Engineer: The target is ribose 5-phosphate isomerase B: MIAVASDHGGFDLKQEVMAFLEEKGYEYKDFGCYDKKSVDYPDYARTVADKVLSKEAEFGILICGTGIGISIAANRIPGIRAALCSECFSAQATREHNNANILALGGRTVGPEVAKKIVETFLETPFSQDERHQRRIDGIEGKASGQQ
The starting antibody Fv, with heavy (HC) and light (LC) chains each numbered sequentially: VH: DVQLQESGPSLVKPSQTLSLTCSVTGDSITNGAWSWIRKFPGNRLEYMGYVYYNGGTYYNPSLKSRISITRDTSKNQYYLDLNSVTTEDTATYYCANGDLEYWGQGTLVTVSA VL: DIVLTQSPATLSVTPGNSVSLSCRASQSVSIALHWYQQKSHESPRLLIKYADELASGIPSRFRGRGRGTRFRLSINSVETEDFGMYFCQQDLLRPYTFGGGTKLEIK

Predicted starting complex, target first:
């Protein structure tokens, strides 16, 4: 399952992304926003992060105006590797090298057709399983040394 | 085939620490998230907190600094410590996985002088 | 905290009849509302996740619906094993909370 959320600035792009996910047969859940009362984008980042960390969601997709704020919020949560992508090369590279588990998008900075290609690339690109990349990921997570 | 089982004392005196163990089989506690929930007399349920696969925790603010959830990955167990208990902490305590699909049998803990 | 209000507190039904249970949230919980059954001396059992998805092994006579602040659990043709407590639970915003429960009992 793919966990999807946005703030108001990402709302329109989120609709386009969800239509694409439906068309391609991906299982997804929309965690908002569609009720703007009492909710800030860090709450949406937290909600999607919790689903990814519990392994209920395989991946998350977070959208705000530029994608920057929601990606910063998500990356403050240990175990989350959120990648802000504006083109497919970054989407492919972050999956292959960084094993990113959340994709961040900017609803005001990325058009719908480009966003759909970024999403498809992110979801369909496996992690390389390369030990060099795993070692660097372990360093990001703070567990590289001392483990045998 | 995930199974969870709570163990620990059934009686705790006020001001002491309530300590429980959850033993997990059929899955590794380094996968997903693992929770503690309690049910008070009168059928009120409270989500106490959880530990993520990477060791991070979340605690219900209602328990303030009284709660601690820890784990031992080599034993595939995780633990609840609740400090400074009162009679109001009398409840049935459950361990469960993060999305609450699998629950332990529950253990009644009575706090009484 | 998000308060989940379940109604009615007790619902009496003759087996074979259908019932509907209500859960109302104090603010939107999106689709992050789940339903549990608990019988005497048993652990809670997940029935419905994400408002309308039937959990594994749950009979199709159970159906959930709703989004936002208003949710319902329906049981078509209640069977004798369906009597017990029913709880809704939200996991959109921390702290995660449960409703006060509805007791389903034989009429």
């Amino acid at each position: 399952m793919i966990a999807v959320a946005s703030d108001h600035g990402g709302f329109d792009l989120k609709q386009e992304v969800m239509a694409f996910l439906e068309e391609k047969g991906y299982e997804y859940k929309d965690f908002g926003c569609y009720d703007k009362k009492s909710v800030d984008y860090p709450d949406y980042a937290r909600t999607v992060a919790d689903k990814v960390l519990s392994k209920e969601a395989e991946f998350g997709i977070l959208i705000c105006g530029t994608g920057i704020g929601i990606s910063i919020a998500a990356n403050r949560i240990p175990g989350i590797r959120a990648a802000l992508c504006s083109e497919c090369f970054s989407a492919q590279a972050t999956r292959e090298h960084n094993n990113a588990n959340i994709l961040a998008l900017g609803g005001r900075t990325v058009g719908p057709e480009v966003a759909k290609k970024i999403v498809e690339t992110f979801l369909e690109t496996p992690f390389s399983q390369d030990e060099r990349h795993q070692r660097r990921i372990d360093g990001i997570e703070g567990k590289a040394s001392g483990q045998q | 085939d995930v199974q969870l089982q709570e163990s620990g004392p059934s009686l705790v005196k006020p001001s002491q620490t309530l300590s429980l163990t959850c033993s997990v089989t059929g899955d590794s506690i380094t996968n997903g998230a693992w929770s503690w929930i309690r049910k008070f007399p009168g059928n009120r349920l409270e989500y106490m907190g959880y530990v993520y696969y990477n060791g991070g925790t979340y605690y219900n603010p209602s328990l303030k600094s009284r709660i601690s959830i820890t784990r031992d990955t080599s034993k595939n167990q995780y633990y609840l410590d609740l400090n400074s208990v009162t009679t109001e902490d009398t409840a049935t305590y459950y361990c469960a996985n993060g999305d609450l699909e699998y629950w332990g049998q529950g253990t009644l803990v009575t706090v009484s002088a | 905290d998000i308060v989940l209000t379940q109604s009615p507190a007790t619902l009496s039904v003759t087996p074979g009849n259908s019932v509907s249970l209500s859960c109302r949230a104090s603010q939107s919980v999106s689709i992050a509302l789940h339903w549990y059954q608990q019988k005497s001396h048993e652990s809670p059992r997940l029935l419905i996740k994400y408002a309308d998805e039937l959990a594994s092994g749950i009979p199709s006579r159970f159906r959930g619906r709703g989004r936002g602040t208003r949710f319902r659990l329906s049981i078509n043709s209640v069977e004798t094993e369906d009597f017990g407590m029913y709880f809704c639970q939200q996991d959109l915003l921390r702290p995660y909370t449960f409703g006060g429960g509805t007791k389903l009992e034989i009429k």

Analyst: Every structure and binding effect here is computed, not measured.

Engineer: LC S30 hydrogen-bonds to target D30 and Y34 and touches F31. LC R94 salt-bridges target D50, near R46. Does S to N at position 30, with R to E at 94, undermine binding?

Analyst: Yes, severely, the predictions say, and no reliable pose emerges. Glutamate may repel target D50, though neither substitution is isolated.

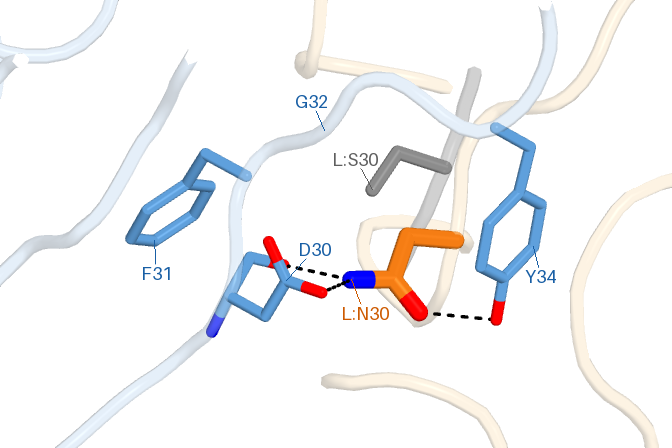
LC S to N at 30 near target D30, F31 and Y34, with old side chains gray, new ones orange and target residues blue. Dashes in these pictures mark polar contacts in a single prediction; the text goes by what most predictions agree on, which may be fewer bonds.

Engineer: HC Y53 touches target L53. LC Y50 contacts target K29, F31, K51 and E56, and LC D91 salt-bridges K51. Should Y to F at HC 53, Y to K at LC 50 and D to E at LC 91 enter affinity maturation?

Analyst: No, predicted binding falls sharply, and the placement is uncertain. Lysine plausibly clashes with the target's two lysines.

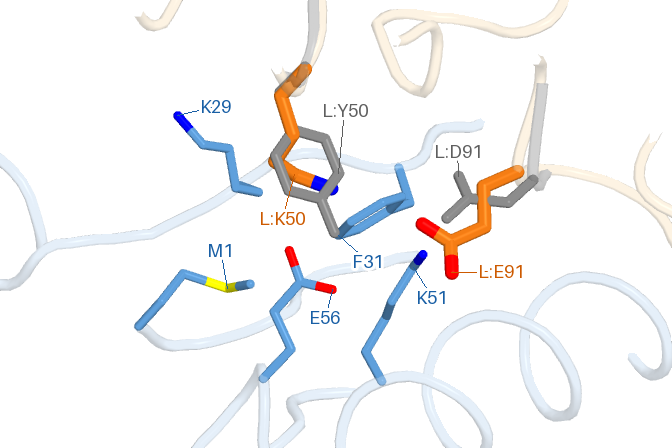
LC Y to K at 50 and D to E at 91, overlaid on the parent's pose, near target K29, F31 and K51.

Engineer: HC Y52 hydrogen-bonds to target D50 and touches L53; HC D99 sits near target E56. Could Y to F at 52 and D to A at 99 boost binding?

Analyst: Yes, binding is predicted to improve, making this the parent. HC F52 rests on target L53 and S54, and HC A99 on E56. Relieving acid-acid repulsion may help, but the credit cannot be divided.

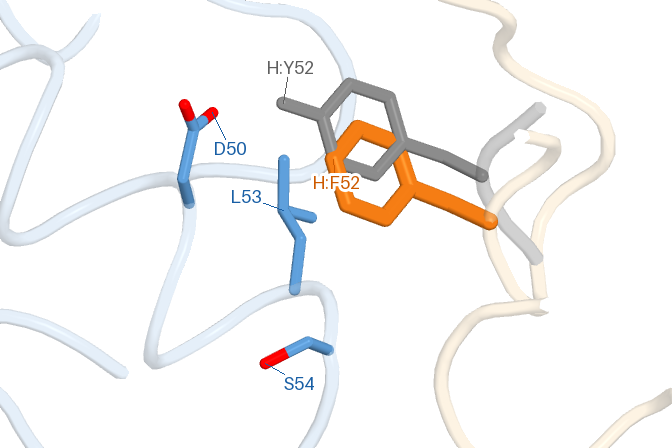
HC Y to F at 52 near target D50, L53 and S54.

Engineer: LC S30 now touches target F31 and Y34, bonding to F31's backbone. Reverting F to Y at HC 52, with S to N at LC 30, would impair recognition. True?

Analyst: True, as modelled. HC Y52 regains target D50 but leaves S54, while LC N30 bonds to target D30's backbone and leaves F31. Lost packing may outweigh the restored hydrogen bond.

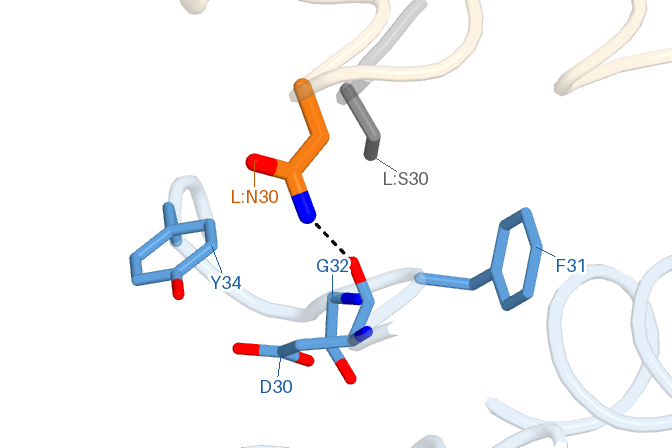
LC S to N at 30 near target D30, F31 and Y34.

Engineer: HC G32 grazes target L53, S54 and K55. Is G to D there, with S to F at LC 30, stronger than the parent?

Analyst: No, it is predicted to be equivalent, so the parent stays. HC D32 remains peripheral. LC F30 spreads across target F31 through Y34 and Y44, perhaps offsetting its lost backbone bond.

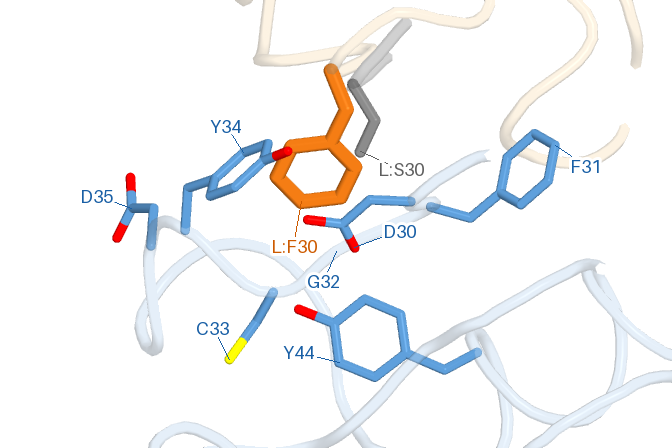
LC S to F at 30 near target F31, Y34 and Y44.

Engineer: LC Y96 hydrogen-bonds to target D50. Does Y to F there, with S to N at LC 30, undermine the parent?

Analyst: Yes, computed binding weakens. LC F96 lacks the hydroxyl to bond with target D50, and LC N30 keeps the backbone bond but stops packing against target F31. Either could matter.

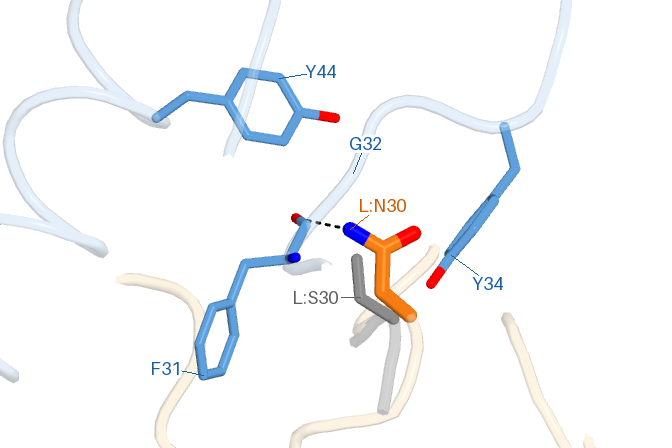
LC S to N at 30 near target F31 and Y34.

Engineer: HC I29 and G56 make no lasting target contact. Should I to V at 29 and G to Y at 56 go forward?

Analyst: Yes, predicted binding improves, and this mutant becomes the parent. HC V29 still makes no steady contact, but HC Y56 covers target I77 and P78, and HC N54 bonds to P78's backbone. Engaging this loop probably helps.

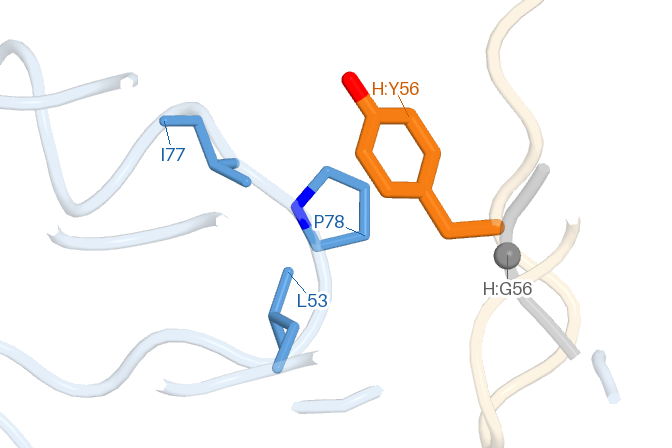
HC G to Y at 56 near target I77 and P78.

Engineer: HC F52 lies against target D50, L53 and S54, and HC Y53 against L53 and K55. Could F to R at 52 and Y to I at 53 strengthen binding?

Analyst: No, a large loss is predicted. HC R52 bonds to target P78's backbone but approaches positively charged R46, and HC I53 keeps only target L53. Repulsion and reduced packing may both contribute.

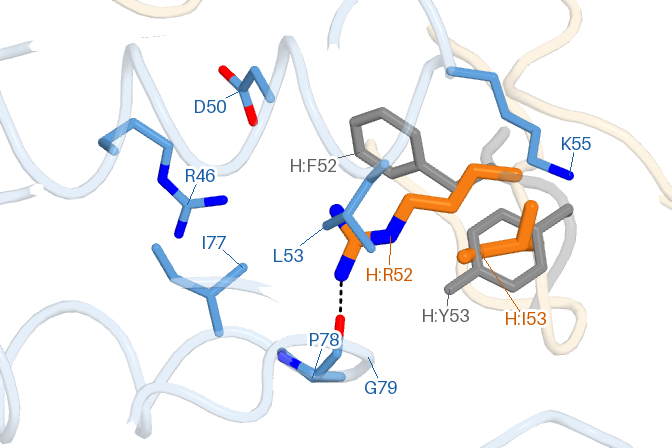
HC F to R at 52 and Y to I at 53 near target R46, L53 and P78.

Engineer: HC T57 has no steady target contact. T to A there, with F to L at HC 52, would impair recognition. True?

Analyst: True, by prediction. HC A57 stays uninvolved, while HC L52 retains only target L53. HC Y50 and LC R94 lose their bonds to target D50, and HC N54 its bond to P78. The ring may support these neighbors.

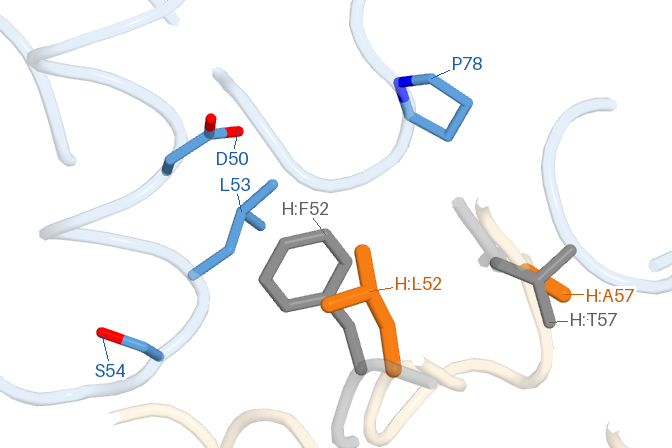
HC F to L at 52 and T to A at 57 near target D50, L53 and S54.

Engineer: Is F to L at HC 52, paired instead with S to N at LC 30, stronger than the parent?

Analyst: No, far weaker in the predictions. HC L52 again holds only target L53, and LC N30 loses packing against target F31. The steeper drop suggests asparagine adds its own cost.

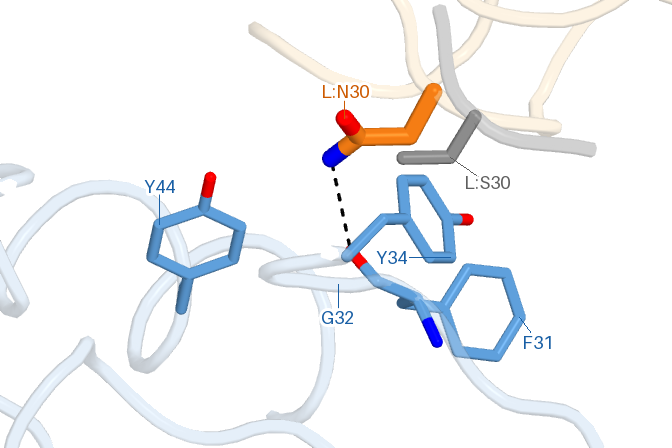
LC S to N at 30 near target F31 and Y34.

Engineer: HC Y53 touches target L53 and K55, and HC N54 bonds to target P78. Do Y to V at 53 and N to F at 54 undermine binding?

Analyst: Yes, predicted binding drops heavily, with no dependable pose. Valine has less reach and phenylalanine's side chain cannot hydrogen-bond, which might explain it.

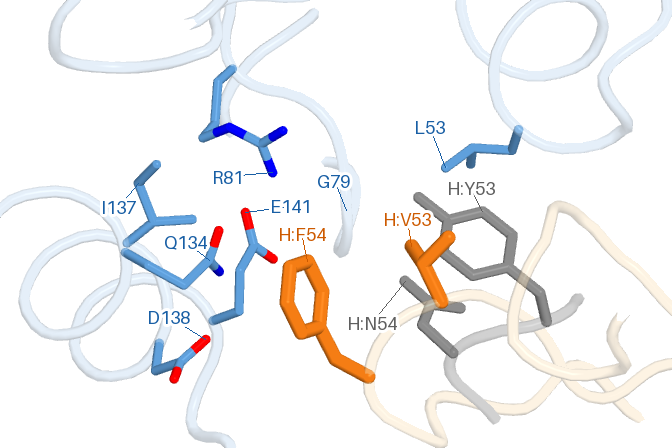
HC Y to V at 53 and N to F at 54 near target L53, G79 and R81.

Engineer: HC A33 touches target S54. LC Y50 lies against target K29 and F31 and hydrogen-bonds to K51 and E56. Should A to V at HC 33 and Y to R at LC 50 advance?

Analyst: No, binding is expected to suffer greatly, and the pose is unresolved. Positive charge again seems unsuited to the target's lysines, though valine might also crowd S54.

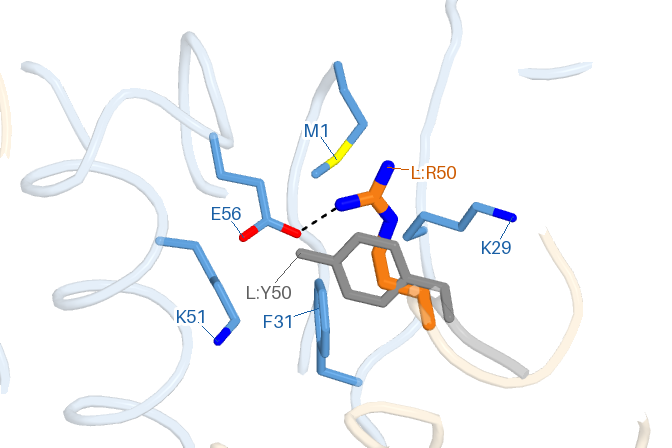
LC Y to R at 50 near target K29, F31 and K51.

Engineer: HC N31 grazes target K55, HC Y50 bonds to target D50, and HC Y56 covers target I77 and P78. Could N to E at 31, Y to R at 50 and Y to L at 56 boost binding?

Analyst: Yes, the predictions favor this mutant, now the parent. HC E31 only brushes target K55, HC R50 brushes D50, S54 and E56, and HC L56 keeps P78. The contacts hardly explain the gain; longer-range charge attraction is a possibility.

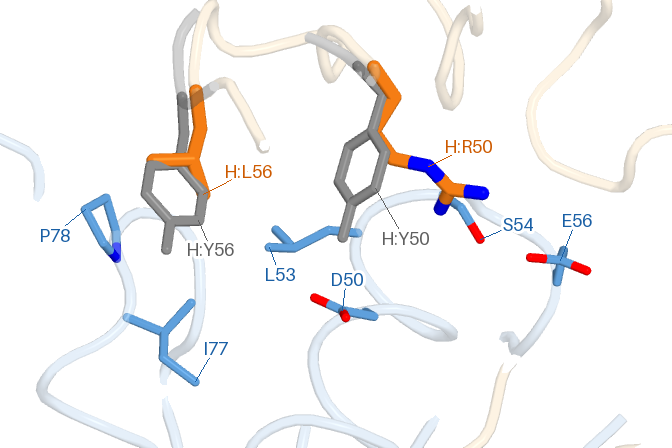
HC Y to R at 50 and Y to L at 56 near target D50, E56 and P78.

Engineer: LC Y50 now contacts target M1, K29 and F31 and hydrogen-bonds to K51. HC F52 touches target L53 and S54. Y to F at LC 50, with F to L at HC 52, would impair recognition. True?

Analyst: True, and the predicted loss is large. LC F50 keeps only target K29 and F31, and HC L52 only L53. The missing hydroxyl probably compounds leucine's poorer coverage.

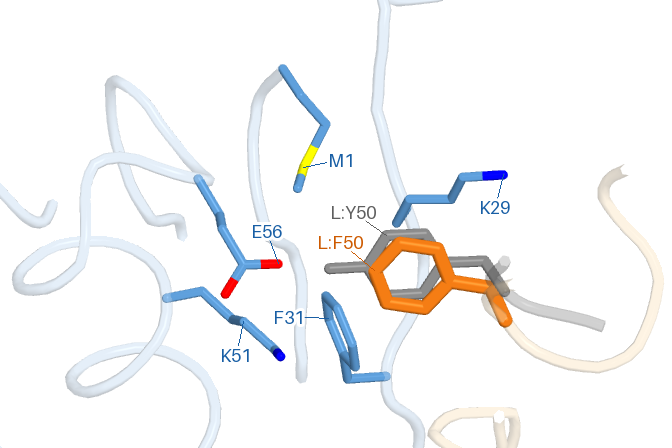
LC Y to F at 50 near target K29, F31 and K51.

Engineer: Which design is best overall?

Analyst: The current parent, predicted to bind far better than the start, with a confident pose. Its LC is unchanged, and its HC carries V29, E31, R50, F52, L56 and A99: VH: DVQLQESGPSLVKPSQTLSLTCSVTGDSVTEGAWSWIRKFPGNRLEYMGRVFYNGLTYYNPSLKSRISITRDTSKNQYYLDLNSVTTEDTATYYCANGALEYWGQGTLVTVSA VL: DIVLTQSPATLSVTPGNSVSLSCRASQSVSIALHWYQQKSHESPRLLIKYADELASGIPSRFRGRGRGTRFRLSINSVETEDFGMYFCQQDLLRPYTFGGGTKLEIK

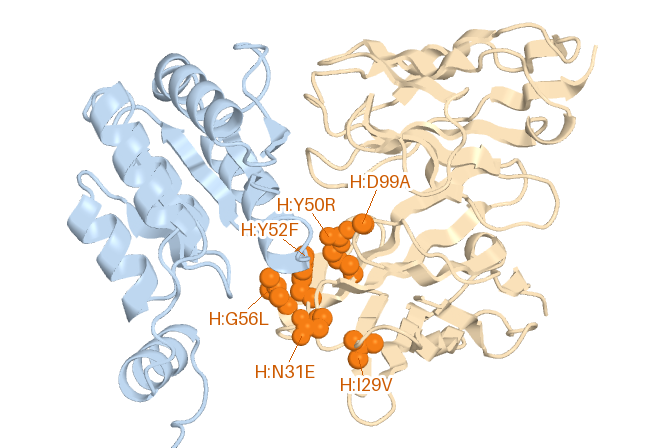
The final complex, target pale blue and binder pale orange, with changed side chains as orange spheres.

Engineer: What does this target want?

Analyst: The predictions favor rings at HC 52 and 53 over target L53, phenylalanine especially at 52, asparagine at HC 54 and a hydrophobic side chain at HC 56 for target P78, and small, neutral HC 99 beside target E56. They favor keeping LC Y50 and D91 by target K51, LC R94 and Y96 by target D50, and serine, or perhaps phenylalanine, at LC 30.

They disfavor positive charge at LC 50, leucine or arginine at HC 52, asparagine at LC 30 and an acid at LC 94. Every mutant combines substitutions, so each individual preference remains an inference.